The surface covered by the binder was made of loops and helices on the CheB-type methylesterase domain of protein-glutamate methylesterase/protein-glutamine glutaminase from Syntrophotalea carbinolica. All structures and outcomes here were computed by a structure prediction model, and none was tested experimentally.

Target sequence: AESTDKVIAIGASTGGTEAIRKIIAQFPATMPGVVIVQHMPAGFTRLFAERLNQLCAMEVKEAATGDRIMPGRVLIGPGGFHMKVVRSGGFYQVRCEPGPPVKGHCPSVDVMMHSVAKHVGGNAIGVMLTGMGSDGAEGMRAMREAGARNLAQDEASCVVFGMPKVAYEMGGAHSLVSLDSMAPRIVDLLSER

Starting binder, a 63-residue minibinder: MEAEEFMKVLKKNPKFYKRIIKDIQKALGISKKEAKEYFFWQLEQYSKDKELLKEIEEFAKKQ

Backbone model:
């Protein structure tokens, strides 16, 4: 039962705040749980989550250790902490702990996506959005190897075609998708067998 | 490389910089000053990764 539960994992950096807003605002309240790492400092992640919560059908909050990943909820990794997905008591939860930067970032997309690969596997959908650098490419590859279905934002719609480019070139993302098509594409993946 | 040096590179494409600031303002519902503080922080994180220094320079030349 819970092994068939879906989790959507999203990573982003430069240009990501608007990209995330555009995607999440299109999601109905019935969507599976979403976990997001946006490279962002402490304090700003709470404001970002609060703003999205006002604009979206889904509940959006800054993640805290013990928060359950569940349909209708989006968890934003808190600035200054790494967010990992764990399995606890038949449900997915997050843990948020301080730690050294990974590729210069805390939260790191790689830290989150490796945990998704380990604990969610084939029930995950990975999404890599606009951003400078390569954080998340290794984690998205690990997600794909574990059976996840992964998308990356295409060059034409990116502010910076860095993180999605590396994720695609390393074989982590299955396809490149425009920002405008991303939300419908994710919904389509959820209905596929 | 200092964040101020990154800013000099980005100032060669002021439309790109202004777009990023506006996007942050809109998405977080914050002031222009706060959006600049966030973006400056982001540049400081990039300066801690030597691989990114080359990528930033190449990106800036392309713009």
């Amino acid at each position: 039962a819970e092994s068939t539960d879906k989790v959507i994992a999203i990573g982003a950096s430069t240009g990501g705040t608007e990209a995330i807003r555009k995607i999440i605002a299109q999601f109905p309240a019935t969507m599976p749980g979403v976990v997001i790492v946006q490279h962002m400092p402490a304090g700003f992640t709470r404001l970002f989550a609060e703003r999205l919560n006002q604009l979206c059908a889904m509940e959006v909050k800054e993640a805290a250790t013990g928060d359950r990943i569940m349909p209708g909820r989006v968890l934003i990794g808190p600035g200054g902490f790494h967010m990992k997905v764990v399995r606890s008591g038949g449900f997915y939860q997050v843990r948020c702990e301080p730690g050294p930067p990974v590729k210069g970032h805390c939260p790191s997309v790689d830290v989150m996506m490796h945990s998704v690969a380990k604990h969610v596997g084939g029930n995950a959908i990975g999404v890599m959005l606009t951003g400078m650098g390569s954080d998340g490419a290794e984690g998205m590859r690990a997600m794909r190897e574990a059976g996840a279905r992964n998308l990356a934002q295409d060059e034409a719609s990116c502010v910076v075609f860095g993180m999605p480019k590396v994720a695609y070139e390393m074989g982590g993302a299955h396809s490149l998708v425009s920002l405008d098509s991303m939300a419908p594409r994710i919904v389509d993946l959820l209905s596929e067998r | 490389m200092e964040a101020e040096e990154f800013m000099k590179v980005l100032k060669k494409n002021p439309k790109f910089y202004k777009r990023i600031i506006k996007d942050i303002q809109k998405a977080l519902g914050i002031s222009k000053k706060e959006a600049k503080e966030y973006f400056f922080w982001q540049l400081e994180q990039y300066s801690k990764d030597k691989e990114l220094l080359k990528e930033i320079e190449e990106f800036a030349k392309k713009q």

At the start, binder Leu28 and Tyr38 lay against a nonpolar patch around target Met40 and Phe44, while binder Phe16 and Phe59 met another formed by target Met132, Val159 and Val160. Each design was compared with the baseline, the best design up to that point.

## Design 1: position 23

Following the edit of binder Asp23 to Asn, the target was predicted to be bound about as well as by the baseline. Both side chains rested against target Glu18 from the binder's second helix. Removing a negative charge beside a glutamate might relieve repulsion, but no benefit appeared, and Asp23 stayed.

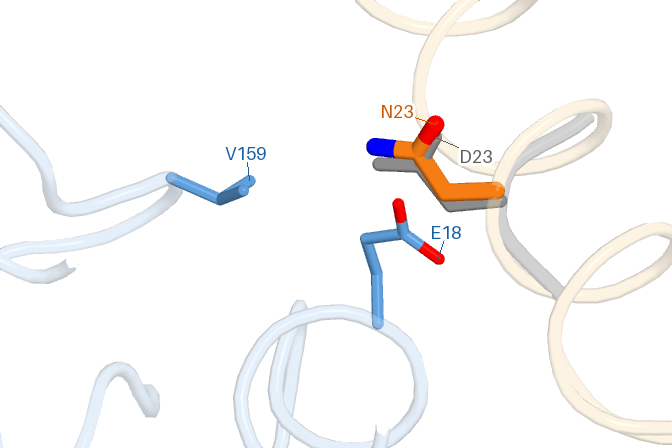
Binder Asp23 to Asn near target Glu18 and Val159, with the old side chain gray, the new one orange and target residues blue. Throughout, dashed lines are the polar contacts of just the one model drawn; the text follows the consensus of the predictions, so the two can differ.

## Design 2: position 59

With binder Phe59 changed to Met, predicted affinity stayed about where it was. From the fourth helix, methionine touched target Met132 and Val160 as the ring had, suggesting that either nonpolar side chain could serve. The baseline kept Phe59.

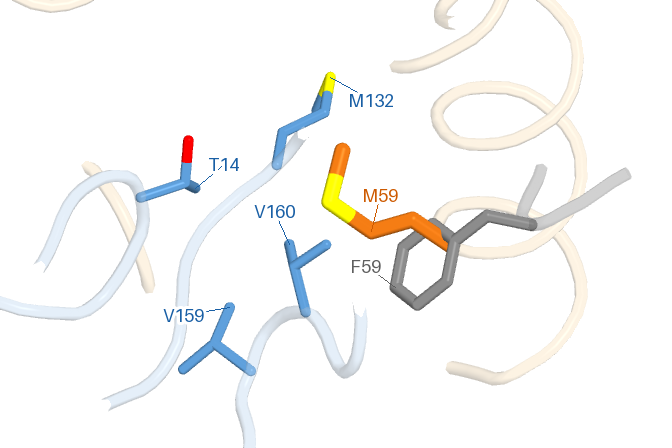
Binder Phe59 to Met, with the old binder laid onto the new pose, beside target Thr14, Met132, Val159 and Val160.

## Design 3: position 45

Against the baseline, editing binder Gln45 to Pro was predicted to give a far better binder. Glutamine, in the third helix, had only grazed target Gly104 and His105, whereas proline settled against both. Binder Trp41 also reached His105, although binder Tyr46 lost its hydrogen bonds to target Ser13 and Thr14. Closer contact with the Gly104 loop may have outweighed that loss. This design became the baseline.

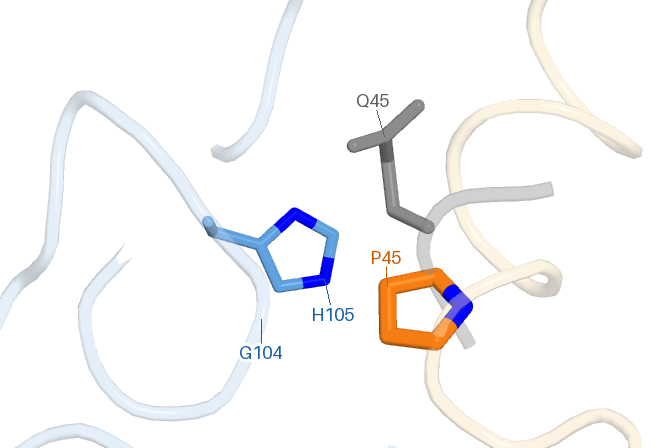
Binder Gln45 to Pro beside target Gly104 and His105.

## Design 4: positions 13 and 46

Binder Asn13 to Asp and Tyr46 to Asn were tried together, and modelled binding rose. Position 13, in a loop, had no lasting target contact in either form. Asn46 kept the tyrosine's contact with target Met132 and Gly133 but gave up its hydrogen bonds to target His105 and the Met132 backbone. Elsewhere, binder Met1 formed a backbone-to-backbone hydrogen bond with target Phe161. Neither edit could be credited alone, and both were carried forward.

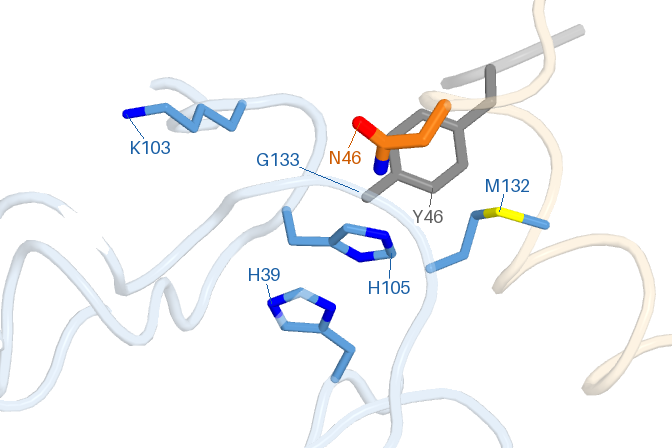
Binder Tyr46 to Asn among target His39, Lys103, His105, Met132 and Gly133.

## Design 5: positions 38 and 46

Incorporating binder Tyr38 to Pro and Asn46 to Gln was predicted to reduce affinity greatly. The binder could no longer be placed reliably, so its new contacts were unknown. Tyr38 had hydrogen-bonded to target Gln38 and the His39 backbone while covering target Met40, Pro41 and Phe44. Proline lacks that ring and hydroxyl and can disrupt a helix, making it the likelier cause, though Gln46 was not tested separately. Both edits were dropped.

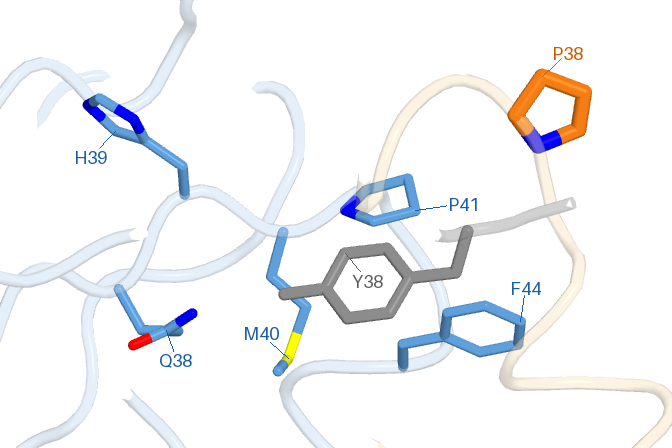
Binder Tyr38 to Pro, with the variant laid onto the earlier pose, near target Gln38, His39, Met40, Pro41 and Phe44.

## Design 6: position 30

Following binder Ile30 to Gly, the target was expected to be bound less well than by the baseline. Isoleucine had reached from a loop to target Phe44, and glycine made no stable contact. Uncovering that ring and loosening the loop could both have contributed. Ile30 was retained.

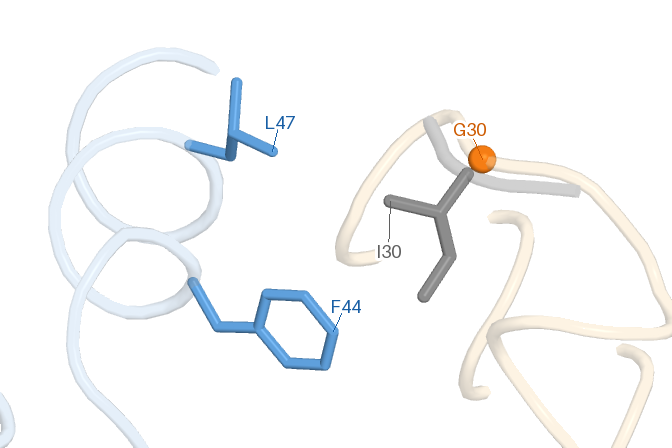
Binder Ile30 to Gly near target Phe44 and Leu47.

## Design 7: positions 3 and 46

With binder Ala3 changed to Leu and Asn46 to Trp, computed affinity fell. Leu3, in the first helix, touched target Met132 as alanine had. Trp46 kept contact with target Met132 and Gly133 and added a hydrogen bond to the Met132 backbone, while binder Glu2 lost its salt bridge to target Lys165. Extra bulk around Met132 may have fitted poorly, but the edits could not be separated, and neither was kept.

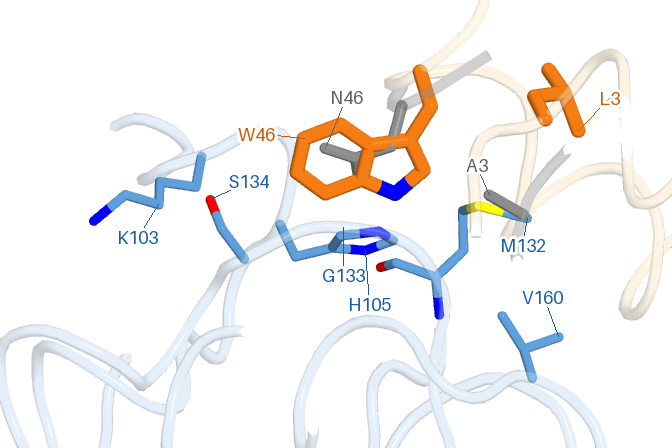
Binder Asn46 to Trp and Ala3 to Leu, with target Lys103, His105, Met132, Gly133, Ser134 and Val160.

## Design 8: position 16

Against the baseline, binder Phe16 to Leu was predicted to leave a poorer binder. The phenylalanine, in the second helix, had brushed target Val159, whereas leucine made no persistent contact, and binder Glu2 again lost target Lys165. So light a contact hardly explained the decline; the ring may also have supported the binder's fold. Phe16 remained.

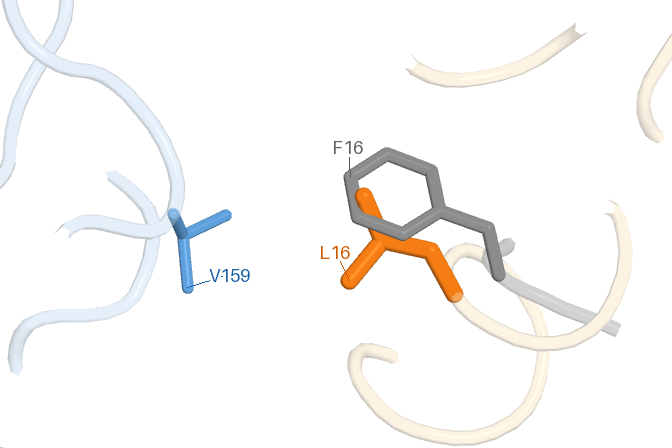
Binder Phe16 to Leu near target Val159.

## Design 9: position 6

When binder Phe6 to Gln was tried, modelled binding dropped sharply. From the first helix, the ring had spanned target Met132, Val159 and Val160. Glutamine touched only Val160, and the backbone hydrogen bond from binder Met1 to target Phe161 disappeared. A polar amide was probably a poor substitute on this greasy surface, and Phe6 stayed.

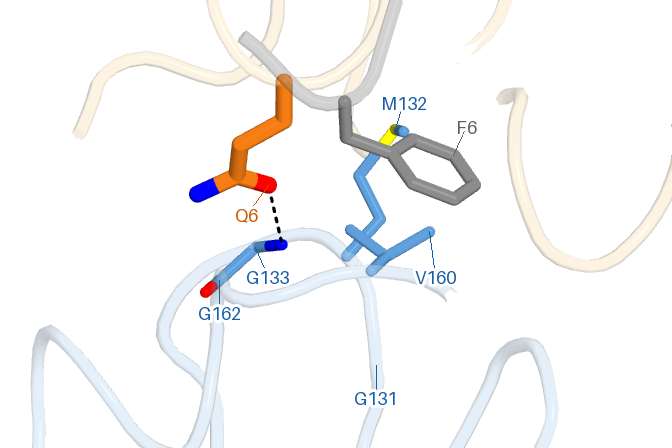
Binder Phe6 to Gln, with the old binder laid onto the new pose, near target Gly131, Met132, Gly133, Val160 and Gly162.

## Design 10: position 56

Incorporating binder Ile56 to Phe was predicted to boost affinity. Neither side chain held a contact with the target from this spot in the fourth helix. Binder Phe16 moved against target Val159 and binder Glu2 lost target Lys165, but both changes had also occurred in design 7, so they did not explain the gain. The larger ring may have filled the binder's own core better. This design became the baseline.

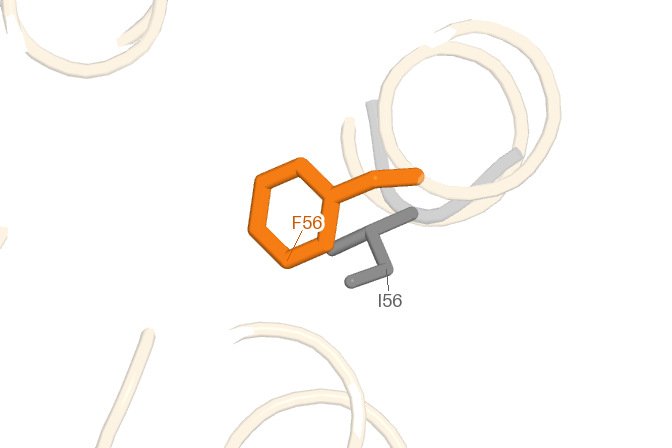
Binder Ile56 to Phe, with no target residue close enough to be drawn.

## Design 11: positions 20 and 43

Following binder Ile20 to Val and Leu43 to Ile, the target was predicted to be bound more weakly. Position 20 still touched target Val159, and position 43 target Met132. However, hydrogen bonds from binder Met1 and Gln42 to the backbones of target Phe161 and His39, respectively, were lost. Even these conservative edits may have shifted the helices, and the pair was discarded.

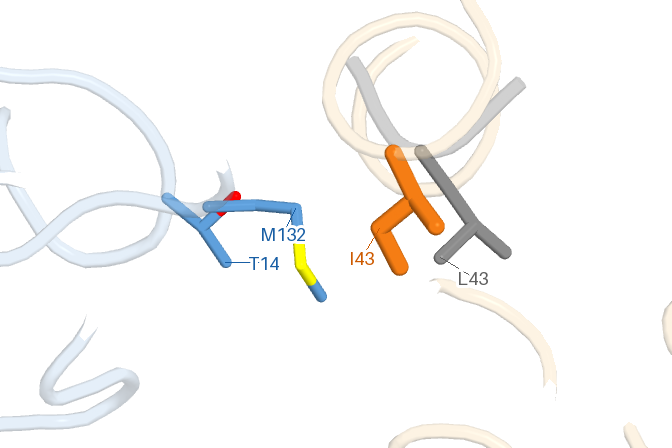
Binder Leu43 to Ile beside target Thr14 and Met132.

## Design 12: position 28

With binder Leu28 changed to Arg, predicted affinity fell steeply. Leucine, in the second helix, had nestled among target Met40, Phe44 and Phe48, and the variant had no dependable placement. Burying a long, charged side chain among these nonpolar residues was probably too costly. Leu28 was kept.

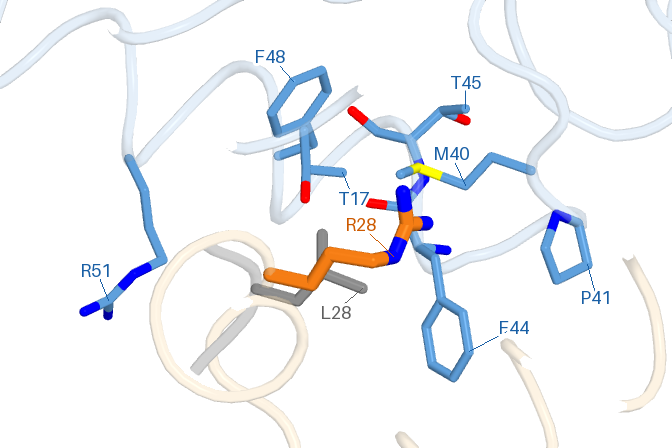
Binder Leu28 to Arg, with the variant laid onto the earlier pose, among target Thr17, Met40, Pro41, Phe44, Thr45, Phe48 and Arg51.

## Design 13: position 23

Against the baseline, binder Asp23 to Arg left predicted binding essentially unchanged. Arginine removed the like-charge pairing with target Glu18 and still touched it, but formed no salt bridge. Negative, neutral and positive residues had now fared alike, perhaps because water screened the charges. Asp23 stayed.

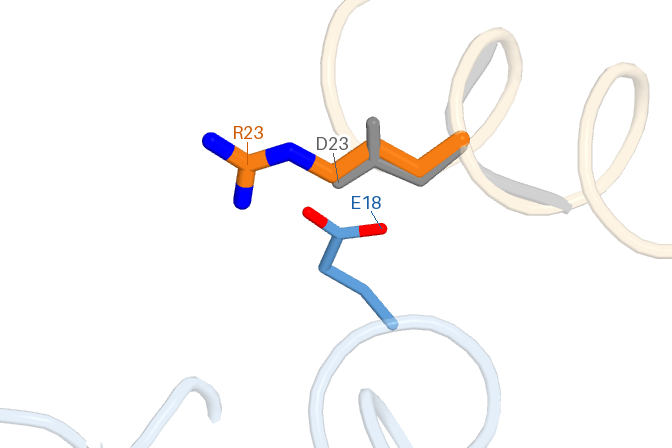
Binder Asp23 to Arg beside target Glu18.

## Design 14: positions 34 and 39

Binder Glu34 to Leu and Phe39 to Tyr, both in the third helix, were tried together, and modelled binding dropped heavily. Glu34 had skimmed target Phe44, while leucine made no lasting contact. Tyr39 met target Thr14 as phenylalanine had. Binder Met1 lost target Phe161 and binder Phe56 reached target Phe44, suggesting a wider rearrangement that could not be assigned to either edit. Neither was adopted.

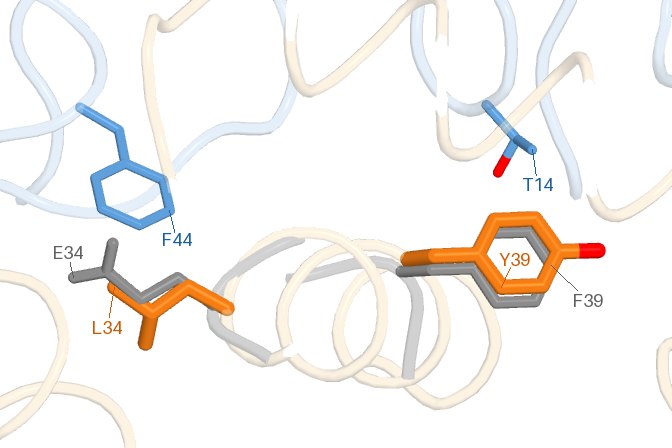
Binder Phe39 to Tyr and Glu34 to Leu, with target Thr14 and Phe44.

## Design 15: position 45

Incorporating binder Pro45 to Lys was not expected to alter affinity appreciably. Proline had rested on target Gly104; lysine hydrogen-bonded to that residue's backbone and lay against target His105. The earlier gain therefore seemed to reflect engagement of this loop more than anything unique to proline. Pro45 was retained.

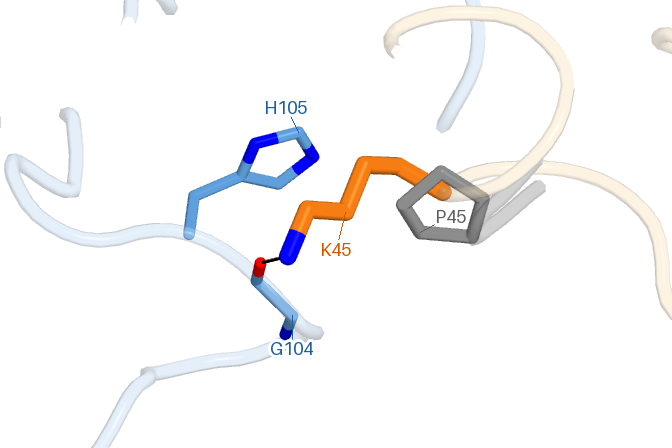
Binder Pro45 to Lys beside target Gly104 and His105.

## The resulting binder

The best overall was design 10, carrying Asn13 to Asp, Gln45 to Pro, Tyr46 to Asn and Ile56 to Phe. It was predicted to bind far better than the start, with a confidently modelled interface.

Final binder: MEAEEFMKVLKKDPKFYKRIIKDIQKALGISKKEAKEYFFWQLEPNSKDKELLKEFEEFAKKQ

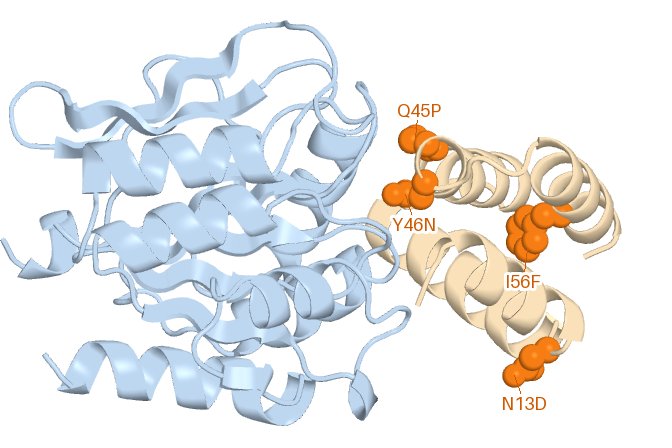
The final complex, with the target pale blue, the binder pale orange and side chains that differ from the start as orange spheres.

## What the target wanted

The predictions favored nonpolar cover on both hydrophobic patches. Binder Leu28 and Ile30 served the patch around target Met40 and Phe44, where binder Tyr38 supplied a ring along with hydrogen bonds. Binder Phe6 spanned target Met132, Val159 and Val160, flanked by binder Phe16, Ile20 and Leu43. Binder position 45 did best with proline or lysine engaging target Gly104, and phenylalanine was preferred at binder position 56 despite making no target contact. Charge at binder position 23 mattered little.

The predictions argued against charged or polar replacements for binder Leu28 and Phe6, and against shrinking binder Ile30 or Phe16. Proline at binder position 38 and added bulk at positions 3 and 46 also looked unfavorable, though these were tested only in paired edits.